Biochemist: The target is a DUF2199 domain-containing protein from Micromonospora zamorensis: MCGVPHSGRAPSYRVEYPSMWRAEFVTDERSFLDEEQCVVQMRWFLVRARLVIPLEKRDGDIEWGVWVSLAEPDFERMDEYWLTPGRERQPPFPGVLDSALPGYATPTAGLPVLVHTSPVGIRPTVKVTDTTHELAREQQRGITVSRHEELNCLVRAL

The starting minibinder has 64 residues: MIELTREFLDEMSEMQPGGRVYFSRRPKSLFERLRNGEKLSPEEREQLRAYLDWKYERFLRALR

Folding the sequences together gives this model.
């Protein structure tokens, strides 16, 4: 049972690795992983993004650090402009949510998303585009305080 | 800040390809143009410098 009340803004949670990352890839010349980007065997191209779910009728949100896979050309474009002021005016990039998040009846890994760049120094944000999935509806409408507490307890039990 | 000297450009060319850091085609193209003696615009030169500065630091971290 999650027993400790939490004050302040919603806690953040981040997924440490893309789902296909393996420890032996540290020495693989076709792979790399850091805080912002991951390439797996020149086959998977991923960025860390902020998945934000607003609180309903409240000034606040919950934010998860997730991995999103992109087509290589889109990954390359994000990489080329990584330090370029004004990059946030680019159209969003289609992608696939790689992270499996707790608290959803239907899996979140594999959902289609749009990745929106942010100003330099800020991770991109991600919105789920499959409007039939609960996560997409939560991003659009916001969540109740009760749902927010439920998700926080699930994350802390991990 | 990394200065784009001949020595640095030569060092960076030895890290590509097969290094542990992804290098995008456009910055790579700017890099090769500069190494071949072409003058880049001030804007292009600053773009390349910032990109290489960031990638060089990440490459060094990946070697550890």
């Amino acid at each position: 049972m999650c027993g400790v009340p939490h004050s302040g803004r919603a806690p953040s949670y981040r997924v440490e690795y893309p789902s296909m990352w393996r420890a032996e890839f540290v020495t693989d010349e076709r792979s790399f992983l850091d805080e912002e980007q991951c390439v797996v065997q020149m086959r998977w191209f991923l960025v860390r993004a902020r998945l934000v779910i607003p609180l309903e009728k409240r000034d606040g949100d919950i934010e998860w650090g997730v991995w999103v896979s992109l087509a290589e050309p889109d990954f390359e474009r994000m990489d080329e402009y990584w330090l370029t002021p004004g990059r946030e005016r680019q159209p969003p990039f289609p992608g696939v949510l790689d992270s499996a998040l707790p608290g959803y009846a239907t899996p979140t890994a594999g959902l289609p998303v749009l990745v929106h760049t942010s100003p330099v120094g800020i991770r991109p944000t991600v919105k789920v585009t499959d409007t039939t999935h609960e996560l997409a509806r939560e991003q659009q409408r916001g969540i109740t305080v009760s749902r927010h507490e439920e998700l926080n307890c699930l994350v802390r039990a991990l | 800040m990394i200065e784009l000297t001949r020595e640095f450009l030569d060092e960076m060319s030895e890290m590509q390809p097969g290094g542990r850091v992804y290098f995008s085609r456009r910055p790579k193209s700017l890099f090769e143009r500069l190494r071949n003696g072409e003058k880049l615009s001030p804007e292009e030169r600053e773009q390349l410098r910032a990109y290489l500065d960031w990638k060089y630091e990440r490459f060094l971290r990946a070697l550890r």

Where does it sit?

Structural biologist: On an acidic surface of the target, formed by a helix (Phe75, Glu76, Asp79, Glu80), a strand (Gln37, Val39) and loops (Asp28, Glu29, Ser31, Phe32, Asp34, Glu35, Glu36, Trp82, Leu83). All structures and outcomes here are computed, not measured.

Biochemist: What does R25A do in the binder's second helix?

Structural biologist: Predicted affinity is lower. Arg25 lies against the target's Glu76, forming a salt bridge and a backbone hydrogen bond. Alanine cannot pair with that charge, and the variant has no reliable placement on the target.

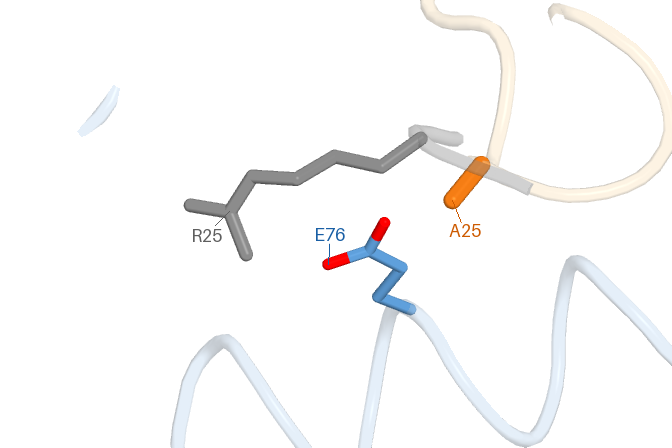
R25A beside the target's Glu76, with the old side chain gray, the new one orange and target residues blue. Dashes in these pictures mark polar contacts in a single prediction; some don't hold up in repeat predictions, and the text doesn't count them.

Biochemist: And S24D, in the loop just before it?

Structural biologist: It is computed to be unfavorable. Ser24 hydrogen-bonds to the target's Asp79 and nestles against Glu76 and Glu80. The variant's position is uncertain, but a carboxylate among three others would probably be repelled.

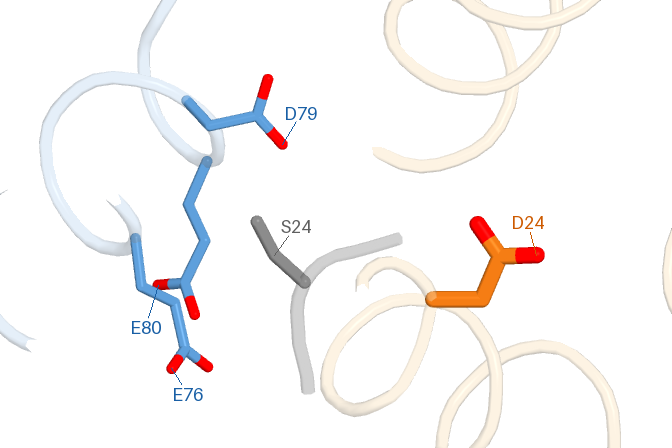
S24D overlaid on the earlier pose, with the target's Glu76, Asp79 and Glu80.

Biochemist: What about P17A in the first helix?

Structural biologist: Predicted affinity is higher. Pro17 has no consistent target contact, and Ala17 only grazes the target's Glu29, so contacts explain little. Replacing proline may let the helix end more regularly. This variant becomes the parent sequence.

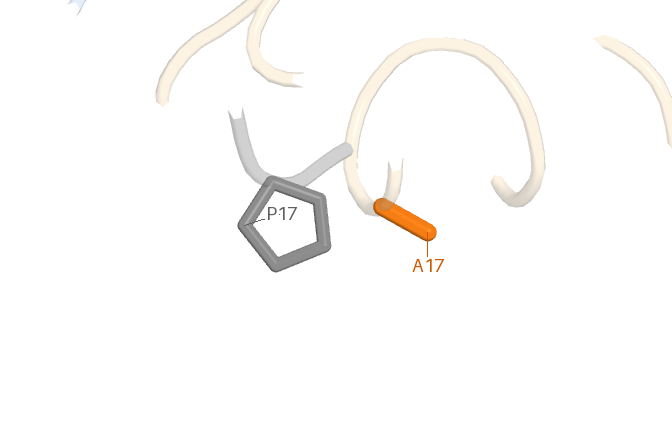
P17A with the old binder overlaid on the new pose and no target residue near enough to draw.

Biochemist: How does R58N fare in the third helix?

Structural biologist: The mutation is computed to be unfavorable. Arg58 forms a salt bridge with the target's Asp34, hydrogen-bonds to Gln37 and rests against Glu36. Asparagine likely lacks the reach and charge for that role, and no dependable binding mode emerges.

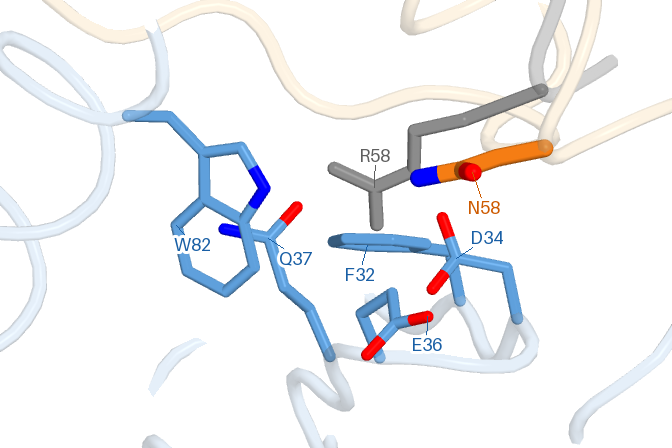
R58N with the target's Phe32, Asp34, Glu36, Gln37 and Trp82.

Biochemist: And A17Y?

Structural biologist: Predicted affinity is essentially unchanged. Tyrosine, like alanine, only skims the target's Glu29, so the ring seems to find nothing useful. The parent sequence keeps Ala17.

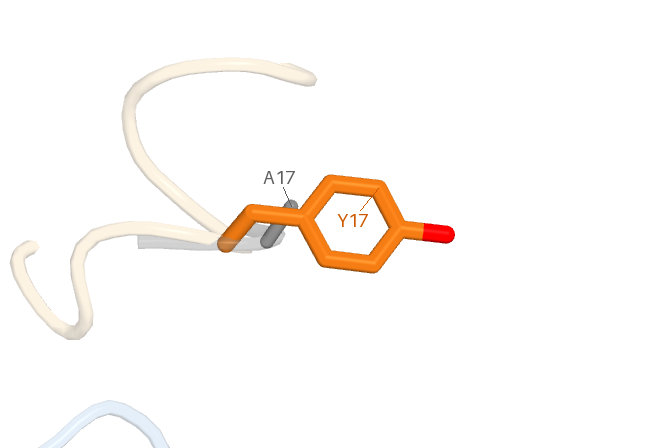
A17Y, with no target residue near enough to draw.

Biochemist: What happens with Y51G in the third helix?

Structural biologist: Predicted affinity is much lower. Tyr51 leans on the target's Asp79 and hydrogen-bonds to it. Glycine removes that side chain and may also loosen the helix, and the complex is no longer predicted with confidence.

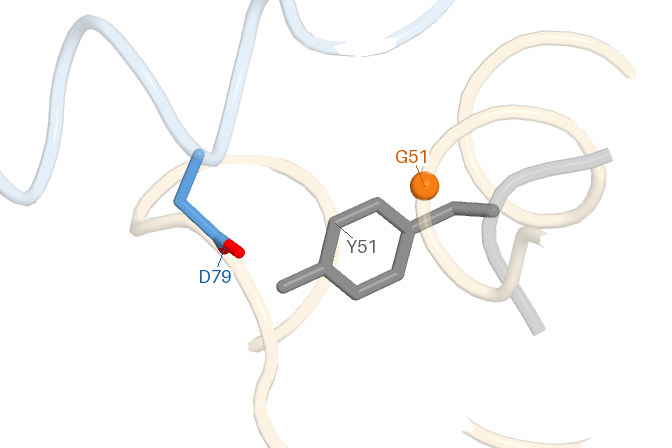
Y51G overlaid on the earlier pose, with the target's Asp79.

Biochemist: Back at position 25, what about R25F?

Structural biologist: That is computed to be strongly unfavorable, and the variant cannot be placed reliably. In this parent sequence, Arg25's only steady contact is its backbone hydrogen bond to the target's Glu76. Still, alanine and phenylalanine both fare worse, suggesting that positive charge matters near this acidic helix.

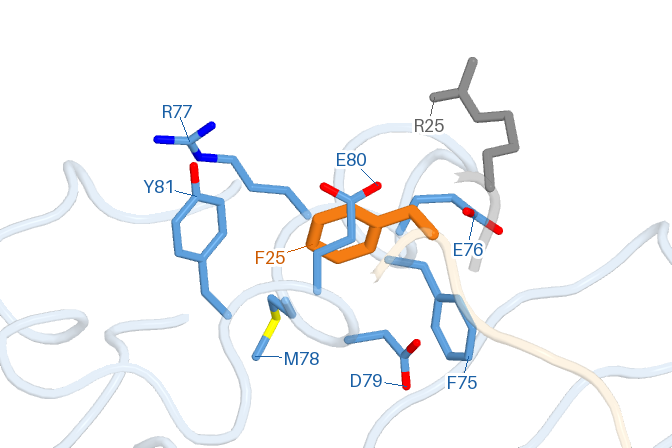
R25F overlaid on the earlier pose, with the target's Phe75 through Tyr81.

Biochemist: And G18A in the first helix?

Structural biologist: Predicted affinity is much higher. Gly18 brushes the target's Glu29, and Ala18 brushes Asp28 as well, hardly enough to explain the gain. Alanine favors helices more than glycine does, so it may steady this segment. The parent sequence now carries P17A+G18A.

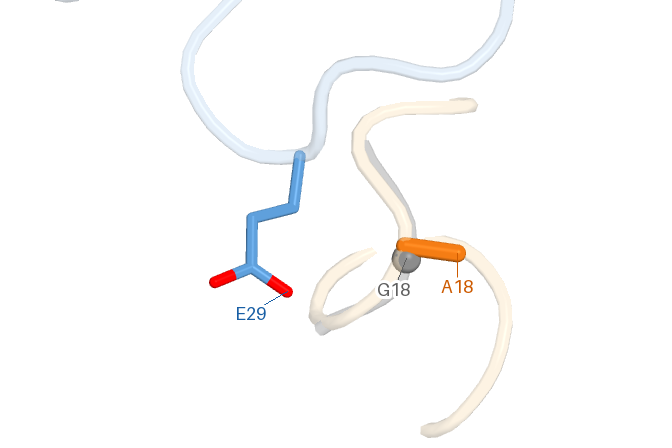
G18A with the target's Glu29.

Biochemist: What does R61N do near the end of the third helix?

Structural biologist: It is computed to be unfavorable. Arg61 forms a salt bridge with the target's Glu35, whereas the shorter, neutral asparagine holds no lasting contact. A new bridge between the binder's Arg25 and the target's Glu72 apparently does not compensate.

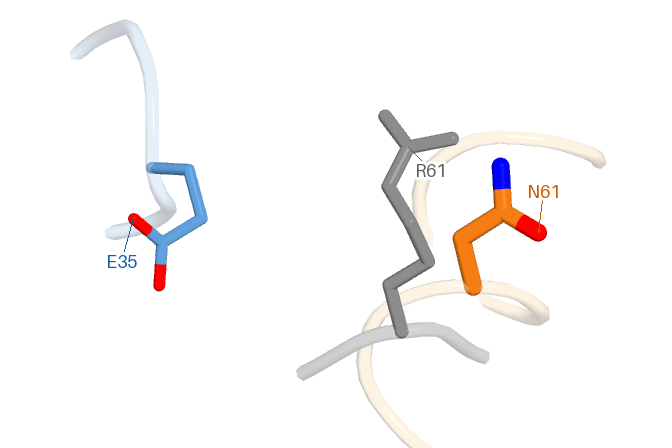
R61N with the target's Glu35.

Biochemist: How about R20F in the loop?

Structural biologist: Predicted affinity is lower. Both side chains make only glancing contact with the target's Phe32. Elsewhere, the binder's Ser24 gains contact with Glu80 but loses its backbone hydrogen bond to Asp79, Arg26 leaves Glu80, and Lys55 loses its hydrogen bond to Gln37. The cost may come from this wider shift.

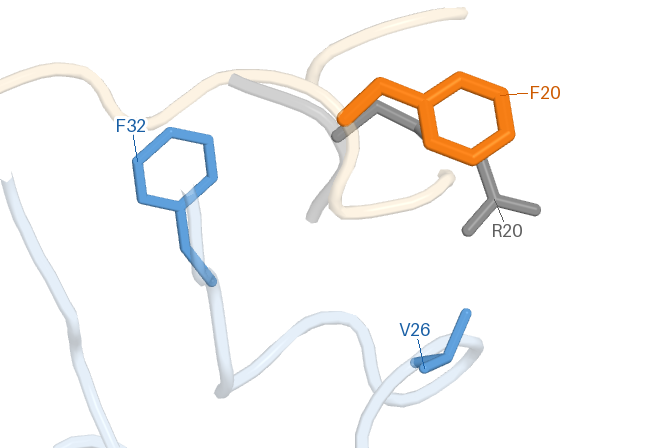
R20F with the target's Val26 and Phe32.

Biochemist: And R26N in the second helix?

Structural biologist: This one is computed to be unfavorable. Arg26 rests against the target's Glu80, and asparagine keeps that contact and even adds a hydrogen bond. Perhaps the positive charge is worth more on this acidic surface than the extra bond.

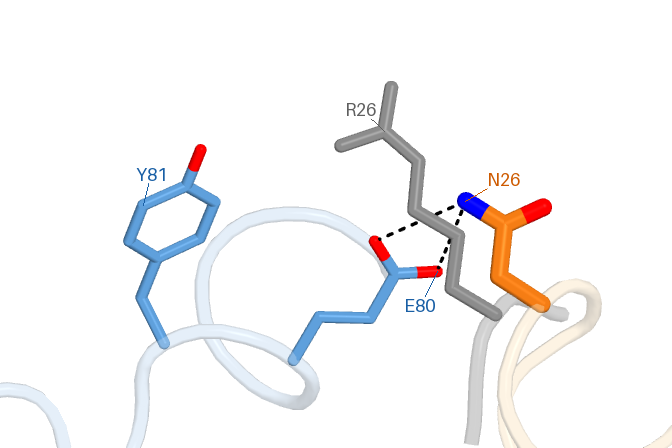
R26N with the target's Glu80 and Tyr81.

Biochemist: What comes of A50W in the third helix?

Structural biologist: Predicted affinity is lower. Ala50 just reaches the target's Leu83, while tryptophan finds no steady partner. The binder's Ser24 trades its packing and backbone hydrogen bond with Asp79 for contact with Glu80, Arg25 settles against Glu76, and Arg26 loses Glu80. The bulk may nudge the binder out of position.

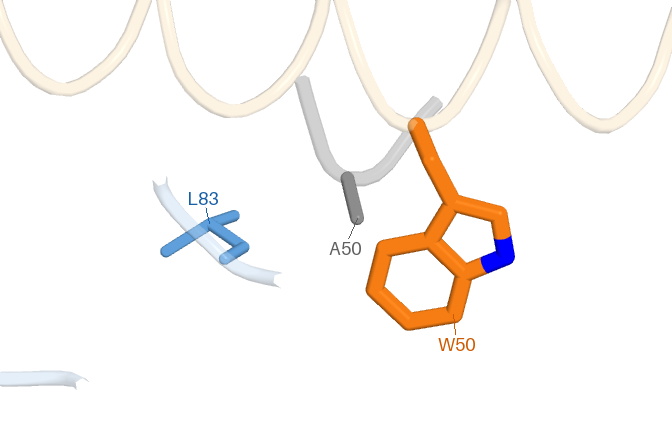
A50W with the target's Leu83.

Biochemist: Returning to position 18, what about A18Q?

Structural biologist: It is computed to be unfavorable. Glutamine still grazes the target's Glu29 but no longer Asp28, and the binder's Arg61 loses its salt bridge to Glu35. A longer side chain seems to fit less well here.

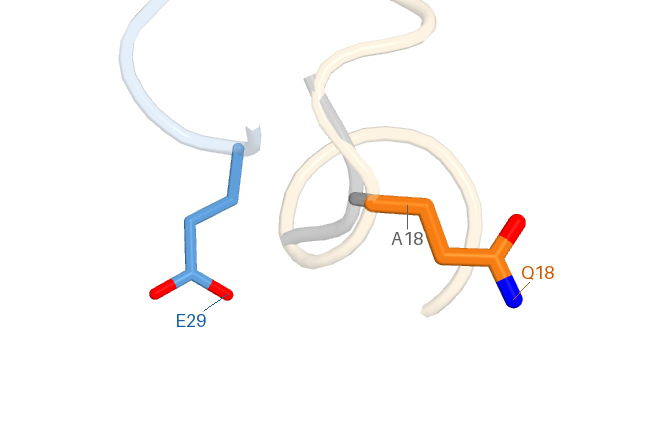
A18Q with the target's Glu29.

Biochemist: And Y22R in the loop?

Structural biologist: Predicted affinity is far lower. Tyr22 sits against the target's Phe32, Val39, Phe75, Glu76 and Asp79, and hydrogen-bonds to Glu76. With arginine, the pose becomes uncertain. Positive charge presumably cannot replace a ring on this partly hydrophobic patch.

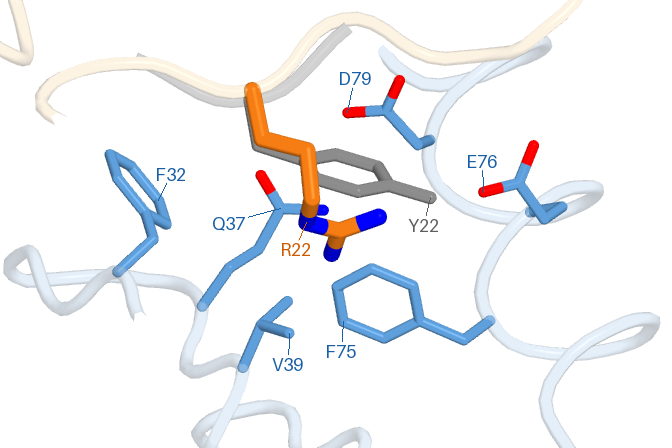
Y22R overlaid on the earlier pose, with the target's Phe32, Gln37, Val39, Phe75, Glu76 and Asp79.

Biochemist: What about K55M in the third helix?

Structural biologist: The mutation is computed to be highly unfavorable. Lys55 links the target's Asp79, through a salt bridge, with Gln37, through a hydrogen bond. Methionine has similar length but no charged amine, which likely explains why no trustworthy pose appears.

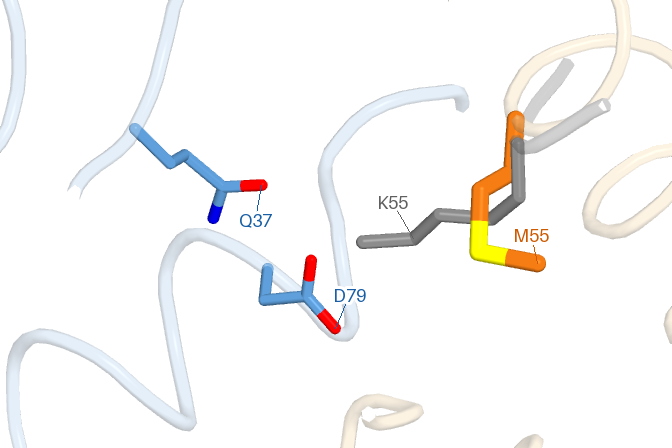
K55M overlaid on the earlier pose, with the target's Gln37 and Asp79.

Biochemist: And W54Y next door?

Structural biologist: Predicted affinity is much higher. Trp54 lies against the target's Trp82 and Leu83. Tyrosine preserves both contacts and adds a hydrogen bond to Trp82, a plausible source of the gain. W54Y joins the parent sequence.

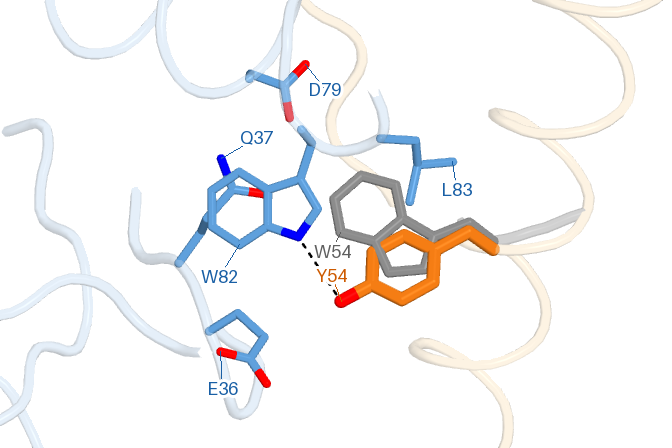
W54Y with the target's Glu36, Gln37, Asp79, Trp82 and Leu83.

Biochemist: How does A18E fare?

Structural biologist: It is computed to be strongly unfavorable. Alanine's light contacts with the target's Asp28 and Glu29 both disappear. Glutamate costs more than the similarly sized glutamine did, so charge repulsion probably adds to a poor fit.

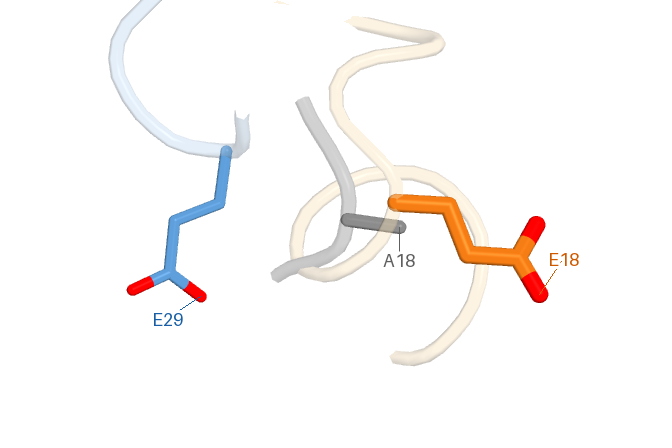
A18E with the target's Glu29.

Biochemist: And Y54F?

Structural biologist: Predicted affinity is far lower. Phenylalanine still meets the target's Trp82 and Leu83, but the hydrogen bond to Trp82 is gone. Only the hydroxyl differs, which supports that bond as the reason tyrosine outperforms both other aromatics.

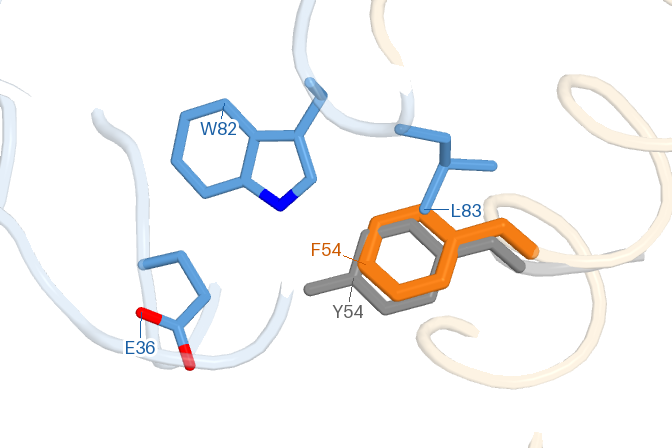
Y54F with the target's Glu36, Trp82 and Leu83.

Biochemist: Which design comes out best?

Structural biologist: P17A+G18A+W54Y, with a confidently modelled interface and much higher predicted affinity than the start: MIELTREFLDEMSEMQAAGRVYFSRRPKSLFERLRNGEKLSPEEREQLRAYLDYKYERFLRALR

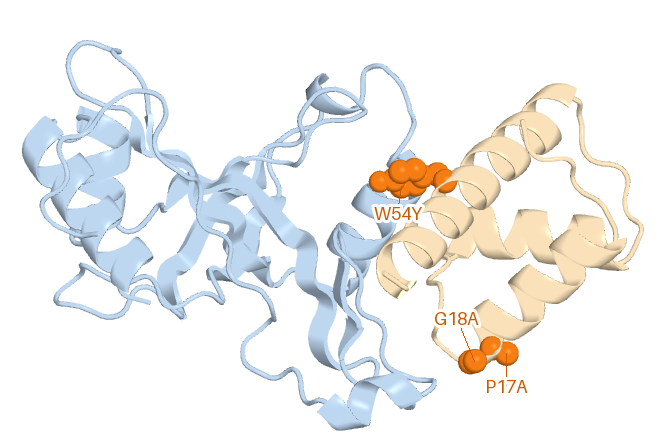
The final complex, with the target pale blue, the binder pale orange and the side chains from P17A+G18A+W54Y as orange spheres.

Biochemist: So what does this target want from a binder?

Structural biologist: The predictions favor a polar cluster around the target's Asp79, supplied by the binder's Ser24, Tyr51 and Lys55. They favor tyrosines that both pack and hydrogen-bond, with Tyr22 at the target's Phe32, Val39, Phe75 and Glu76, and Tyr54 at Trp82 and Leu83. Arginines suit the surrounding acids: binder positions 25 and 26 by Glu76 and Glu80, 58 by Asp34 and 61 by Glu35, with Arg20 also worth keeping. At the end of the binder's first helix, alanine or tyrosine serves at 17, and alanine does best at 18.

They disfavor acidic side chains at binder positions 18 and 24, extra bulk at 18 and 50, neutral replacements for those basic residues, and loss of the hydroxyl at 54. Even on so acidic a target, they favor tyrosine over arginine at 22.